# Shaping a nanobody around a phenylalanine of a DUF167 protein

A phenylalanine sits at the end of a helix near the C-terminus of our target, a DUF167 domain protein from Talaromyces sect. Talaromyces, and the starting nanobody gathers several side chains around its ring. All structures and effects described here come from computation, with none measured at the bench.

Target sequence: MNEVPKLLRLKSVVHKHSKTLYTLLIRCHVTPGSRGFQGIKQIHNEQVYVHVGSEPRKGEANTAVARVLSEVLGFPKSDVIIVGKQRVKIGQVTGVDIGKLSEEEYISKVRQKLVDACFGKPQE

Starting nanobody: QVQLQESGGGLVEAGGSLRLSCLGSGLFSSLDLMGWFRQAPGKEREFVASIDLGDGSTNYADSVKGRFTISRDNAKNTVYLQMSSLKPEDTAVYYCAGKDSDGSSVWGQGTQVTVSS

Predicted starting complex, target first:
């Protein structure tokens, strides 16, 4: 594959009742076992950097990352699946309805939510 | 630690332009990401633009795309927001924010931008 990896991708999925739904793919860099900051740290090199407090054991870190993505992006946790064994993982959100937006417009809105989550709330 | 100070706000006519500056003091080089947010009276703070201080990549809110440009001058420890084609709905207090490498966030005090019709 000669394409540059992308932070966000949409793949169309046609259901048997003619409704087009998408799977949203999110490139994640995951740091497990964090004692300090937890959540979305930054977006860099077409990856969202996520720190979680869970043990580095398989499953626990993935569950924590799925929860972070679910909360930040507003998807049901059951629709969010984390795939990969290494620190670079793919978040998959199934059943996404992008409505009347183009794929690029939808990806832009998702990127904005991720960037917003990087900064947290102001002190006080 | 890093402290941020916004400047460049003021009153401008619709259709006009304004350049905001965010000067960082202290350990500015420890920041990974910088951004601008704004808050109008009675509304929630909203994201405007961000820039990755490592690779220079930018993000913009849909409401400002094509009108606002975020940029940086690392030699001056400064991030800029060039605002063009200003509209009354751009009226807000604009805040500069930074994300430190340790994951903590720092915010400026804000600068008022008022766009008259």
């Amino acid at each position: 594959m000669n394409e540059v990896p992308k932070l966000l991708r949409l793949k169309s999925v046609v259901h048997k009742h003619s409704k087009t739904l998408y799977t949203l793919l999110i490139r994640c860099h995951v740091t497990p076992g964090s004692r300090g900051f937890q959540g979305i740290k930054q977006i860099h090199n077409e990856q969202v950097y996520v720190h979680v407090g869970s043990e580095p054991r398989k499953g626990e870190a993935n569950t924590a990352v799925a929860r972070v993505l679910s909360e930040v992006l507003g998807f049901p946790k059951s629709d969010v699946i984390i795939v990969g064994k290494q620190r670079v993982k793919i978040g998959q959100v199934t059943g996404v309805d992008i409505g009347k937006l183009s794929e690029e417009e939808y990806i832009s809105k998702v990127r904005q939510k991720l960037v917003d989550a990087c900064f947290g709330k102001p002190q006080e | 630690q890093v402290q941020l100070q916004e400047s460049g706000g003021g009153l401008v006519e619709a259709g006009g332009s304004l350049r905001l500056s965010c000067l960082g003091s202290g350990l500015f080089s420890s920041l990974d990401l910088m951004g601008w947010f704004r808050q109008a009276p009675g509304k929630e703070r909203e994201f405007v633009a961000s820039i990755d201080l490592g690779d220079g990549s930018t993000n913009y809110a849909d409401s400002v795309k094509g009108r606002f440009t975020i940029s940086r001058d690392n030699a001056k420890n400064t991030v800029y927001l060039q605002m063009s084609s200003l509209k009354p709905e751009d009226t807000a207090v604009y805040y500069c924010a930074g994300k430190d490498s340790d994951g903590s966030s720092v915010w400026g005090q804000g600068t008022q931008v008022t766009v008259s019709s």

Numbering runs sequentially along each chain, without an antibody scheme. That phenylalanine is target F119, met by binder L33, F37 and A97. Nearby, binder F47 and N59 lie against the target helix at V115, while CDR2 and CDR3 reach a target strand at H44 and K41, respectively. Each step modifies the current lead, initially this design.

## Step 1: L33F+S101D

The predicted effect of L33F+S101D is negative. In CDR1, L33 rests against target C118 and F119, while the backbone of S101 in CDR3 hydrogen-bonds to target K41. The variant cannot be placed reliably. A ring at position 33 may crowd the site, but either substitution could be responsible.

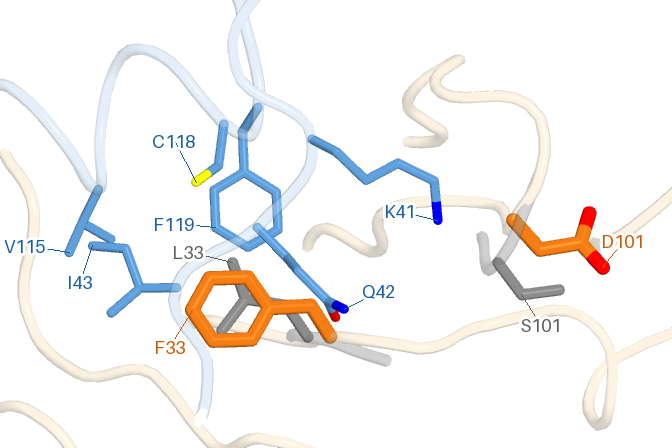
L33F+S101D near target K41, C118 and F119, with old side chains gray, new ones orange and target residues blue. These views use one predicted model apiece and draw its polar contacts as dashes; the text counts only contacts that most of the models share.

## Step 2: S50R+G98E

With S50R+G98E, the design ranks lower. Binder S50 in CDR2 and G98 in CDR3 both graze target F119, and S50 also brushes target V115. No dependable pose emerges, perhaps because long, charged side chains fit poorly beside this hydrophobic patch.

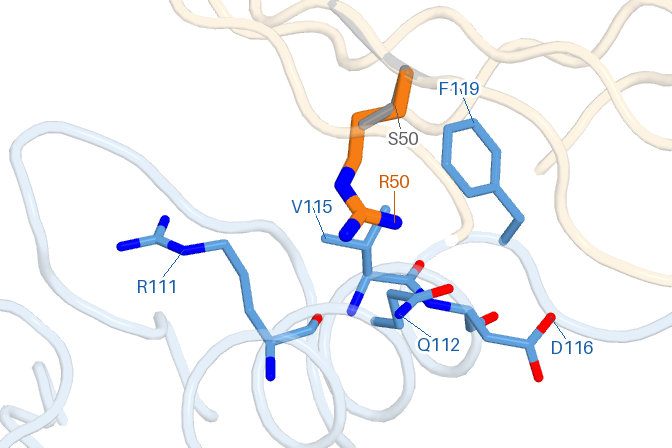
S50R superposed on the earlier pose, near target V115, D116 and F119.

## Step 3: S105L

S105L is predicted to weaken binding. This CDR3 serine hydrogen-bonds to the backbone of target F119. Leucine removes the hydroxyl and adds bulk, either of which could matter, although the variant's placement is too uncertain to tell.

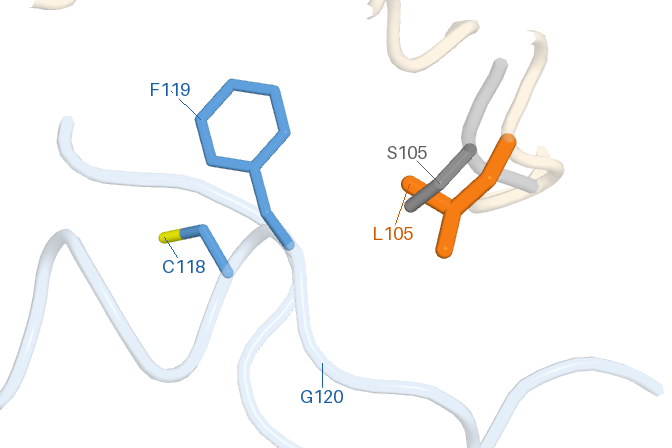
S105L beside target C118, F119 and G120.

## Step 4: L33V+S105T

The modelled interaction gets weaker with L33V+S105T, and no clear binding mode remains. Valine may fall short of target C118 and F119, which the leucine reaches. Threonine keeps a hydroxyl for the target backbone but adds a branch. Their separate costs are unknown.

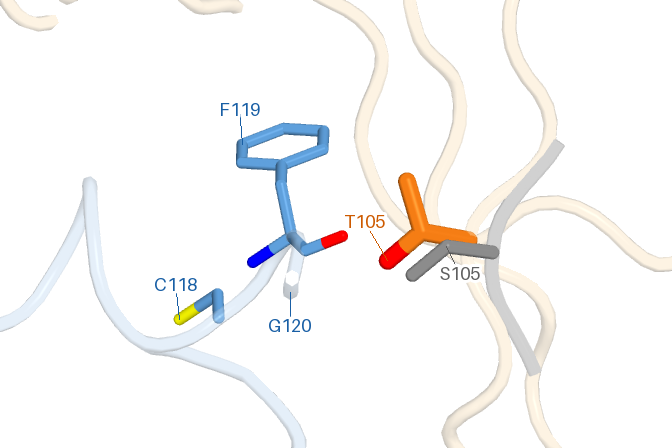
S105T superposed on the earlier pose, beside target C118, F119 and G120.

## Step 5: D100E

D100E leaves the ranking essentially unchanged and is not kept. Either acid at this CDR3 position only skims target K41, so the extra methylene appears to buy nothing.

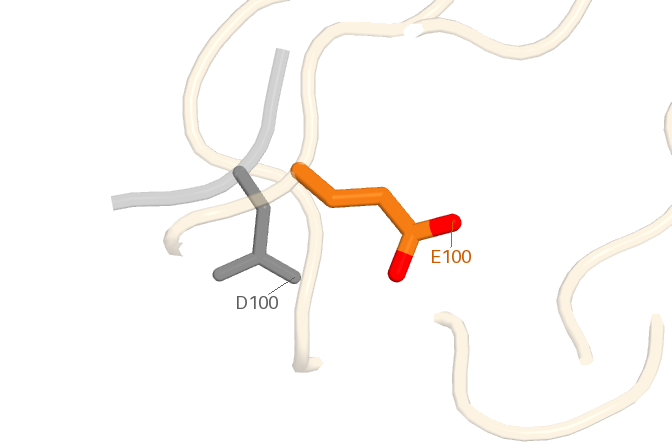
D100E, with no target residue near enough to be drawn.

## Step 6: S101W+S105L

Together, S101W+S105L are predicted to impair binding. Both CDR3 serines make hydrogen bonds, to target K41 and F119 respectively, and their replacements yield no trustworthy pose. Since S105L is already unfavorable alone, we learn little about the tryptophan.

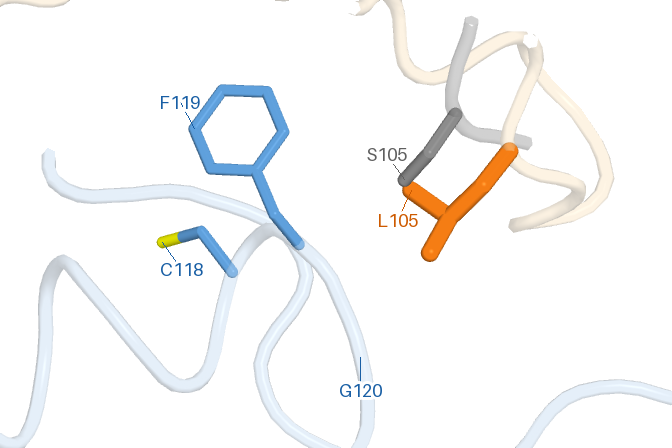
The S105L substitution of this pair, near target C118, F119 and G120.

## Step 7: D32N+M34I

The predicted effect of D32N+M34I is neutral, and the current lead stays. Both CDR1 positions are marginal here. Binder D32 lightly touches target K41 and Q42, whereas asparagine brushes only Q42. Isoleucine, like methionine, hardly meets target F119.

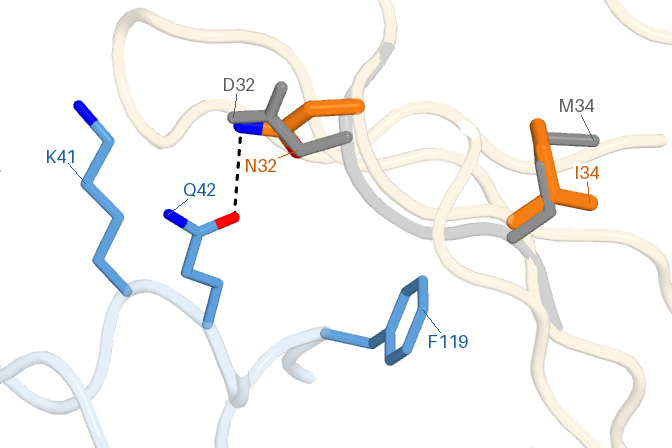
D32N+M34I with target K41, Q42 and F119.

## Step 8: D32Y+S101G

D32Y+S101G ranks lower than the current lead. Tyrosine removes a negative charge near target K41, and glycine may loosen the CDR3 backbone that bonds to the same lysine. Without a credible pose, both explanations are conjecture.

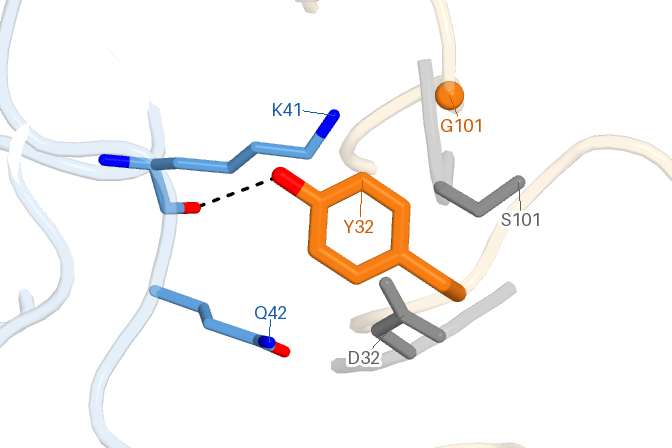
D32Y+S101G beside target K41 and Q42.

## Step 9: D32E+K99R

D32E+K99R is predicted to improve binding and becomes the current lead. Binder E32 forms a salt bridge with target K41, plausibly because glutamate reaches farther than aspartate and carries the charge that asparagine and tyrosine lack. In CDR3, R99 retains the lysine's contact with target F37 and its hydrogen bond to the C118 backbone. It also meets target F119 and bonds to the K41 backbone, though this brings two positive charges close.

The surrounding interface shifts too. Binder S57 gains contact with target H44, and S101 pairs with the backbone of target F37. Meanwhile, binder L33, F47 and D52 lose contacts with target C118, Q112 and H44, respectively. Neither substitution can take sole credit.

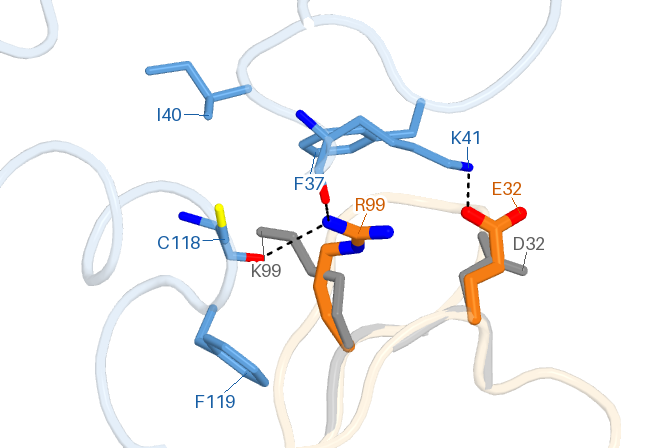
D32E+K99R with the two binders superposed, near target F37, K41, C118 and F119.

## Step 10: M34A+D52N

With M34A+D52N the modelled interaction gets stronger, and both substitutions carry forward. Binder position 34 still only grazes target F119, and N52 in CDR2 lies against target Q42 and hydrogen-bonds to it, just as aspartate does. The contacts do not explain the gain.

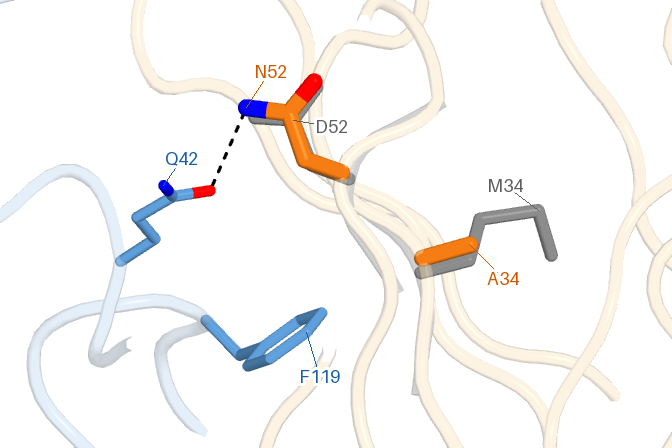
M34A+D52N with target Q42 and F119.

## Step 11: N59F+S104K

N59F+S104K ranks higher, giving a new current lead. In CDR2, N59 by now leans only on target I43, whereas phenylalanine spans I43, R111 and V115. A broad ring seems well suited to the aliphatic surface between strand and helix. In CDR3, S104 has no consistent partner, but lysine reaches target Q123. Either new contact, or both, may contribute.

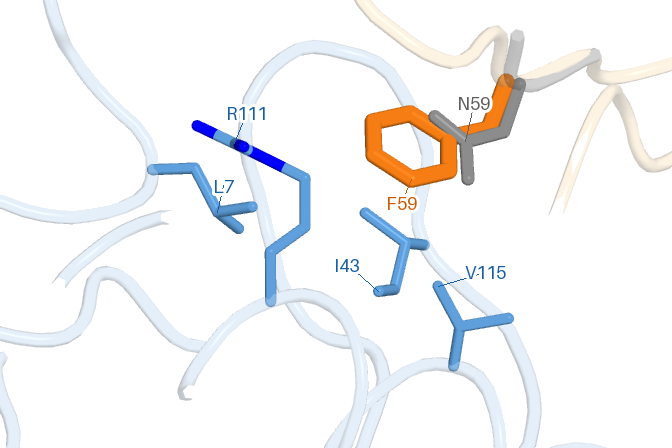
N59F among target L7, I43, R111 and V115.

## Step 12: G35Y+F59L

The predicted effect of G35Y+F59L is strongly negative, and the complex has no well-defined arrangement. G35 in CDR1 lies at the edge of target F119, where there may be no room for tyrosine. Leucine also gives up the ring that covers target I43, R111 and V115, so the blame cannot be divided.

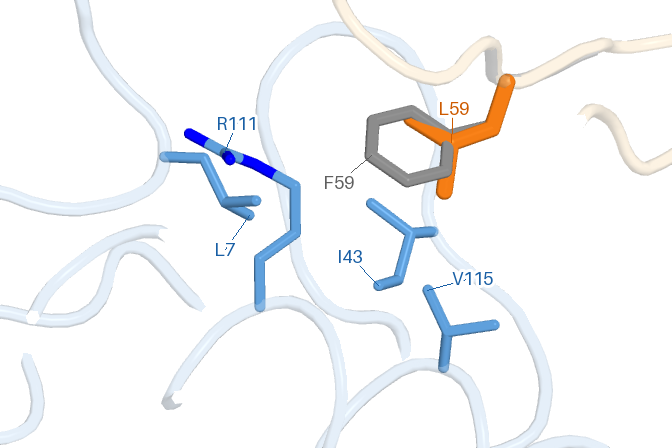
F59L superposed on the earlier pose, near target L7, I43, R111 and V115.

## Step 13: G35P+S105D

G35P+S105D ranks far lower, again without a reliable pose. In the current lead, binder S105 hydrogen-bonds to the backbone at target F119 and K121. A charged aspartate cannot donate a side-chain hydrogen bond as serine can, and proline may distort the binder's backbone next to target F119.

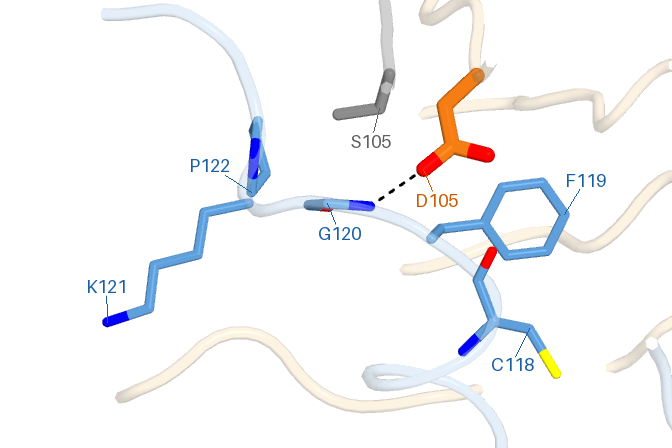
S105D alongside target C118 through P122.

## Step 14: S105L

In this background, S105L is predicted to weaken binding sharply. Leucine does contact target F119, but the hydrogen bonds to the F119 and K121 backbone disappear, and binder N52 loses its packing against target Q42. Hydrophobic contact seems a poor exchange for serine's close, polar fit.

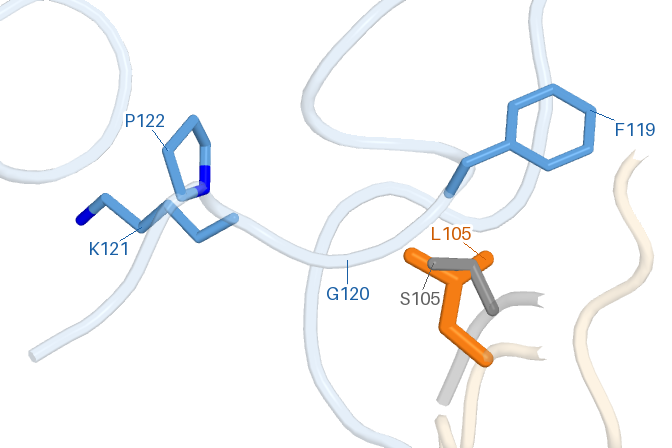
S105L alongside target F119 through P122.

## Step 15: G103H

G103H has a positive predicted effect and joins the current lead. The CDR3 glycine only skirts target F37 and F119 through K121. Histidine settles against target F37 and C118 and hydrogen-bonds to the backbone of I40 and A117, apparently filling a niche that suits a flat ring with polar edges.

Elsewhere, binder S57 gains a hydrogen bond to target Q42. The design advances even though binder R99 loses packing on target K41 and S105 loses its bond to the target F119 backbone.

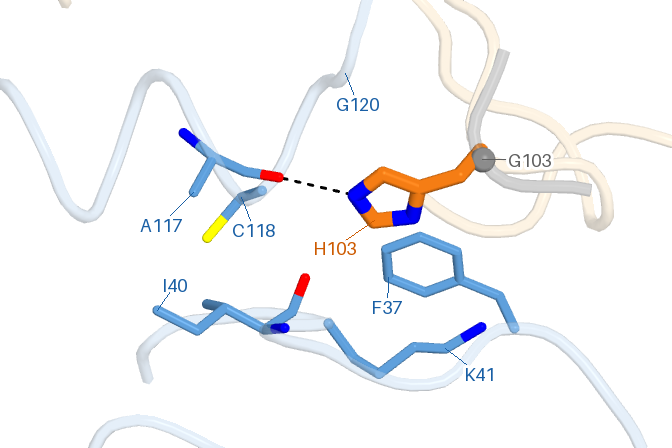
G103H among target F37, I40, A117 and C118.

## Step 16: N52D+S105H

The modelled interaction gets much weaker with N52D+S105H, so neither is kept. Binder D52 still hydrogen-bonds to target Q42 but no longer packs against it. Binder H105 touches target F119 and G120 and retains a bond to the K121 backbone, yet serine's main-chain pairing with target K121 and Q123 is gone. Binder D100 also loses its bond to target Q123, while L33 and R99 release target C118 and F119.

New contacts with target Q42 and P122 do not compensate. Histidine may push CDR3 off the target's tail, though the restored aspartate could contribute too.

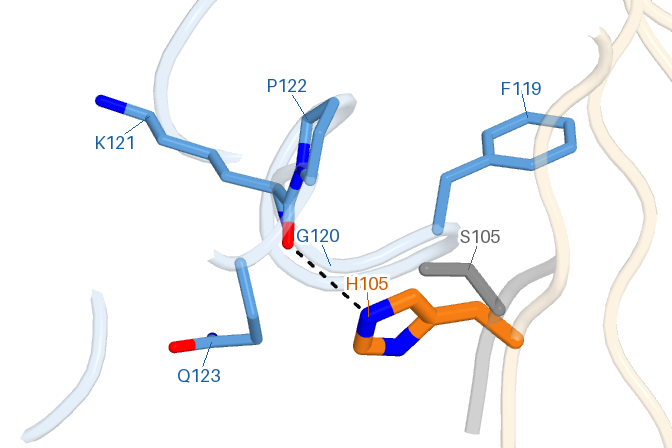
S105H alongside target F119 through Q123.

## The resulting design: D32E+M34A+D52N+N59F+K99R+G103H+S104K

The best design is the one from step 15. It ranks far higher than the start, and its interface is predicted with confidence.

Final nanobody: QVQLQESGGGLVEAGGSLRLSCLGSGLFSSLELAGWFRQAPGKEREFVASINLGDGSTFYADSVKGRFTISRDNAKNTVYLQMSSLKPEDTAVYYCAGRDSDHKSVWGQGTQVTVSS

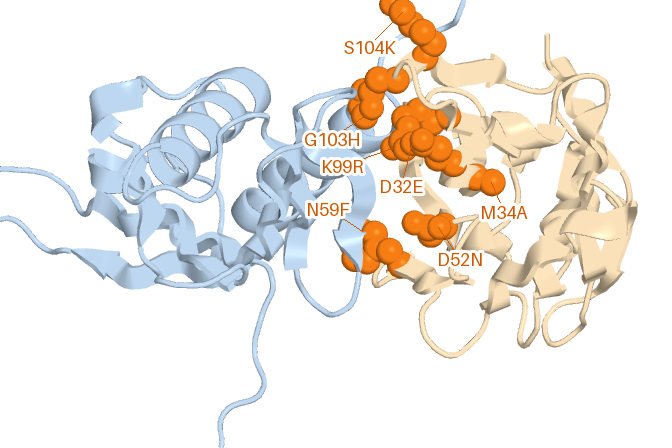
The final complex, with the target pale blue, the binder pale orange and side chains that differ from the start as orange spheres.

## What this target wants

The predictions favor a snug, largely hydrophobic seat for target F119, lined by binder L33, F37, S50 and A97, with aromatic F47 and F59 covering the helix at target V115. Along the target strand they favor polar partners: a long acid at binder 32 for K41, and N52 and S57 for Q42. Binder R99 and H103 each bond to the backbone of both strand and helix. Of the gains, only the histidine's is isolated, since the others come in pairs.

Against the target's tail, the models prefer serine at binder 105, pairing with the backbone, while D100 and K104 engage target Q123. Every variant replacing that serine ranks lower, including leucine alone. With less certainty, because the substitutions come paired, the predictions also argue against resizing binder L33, replacing G35 or S101, or placing long, charged side chains at positions 50 and 98 beside the target's phenylalanine.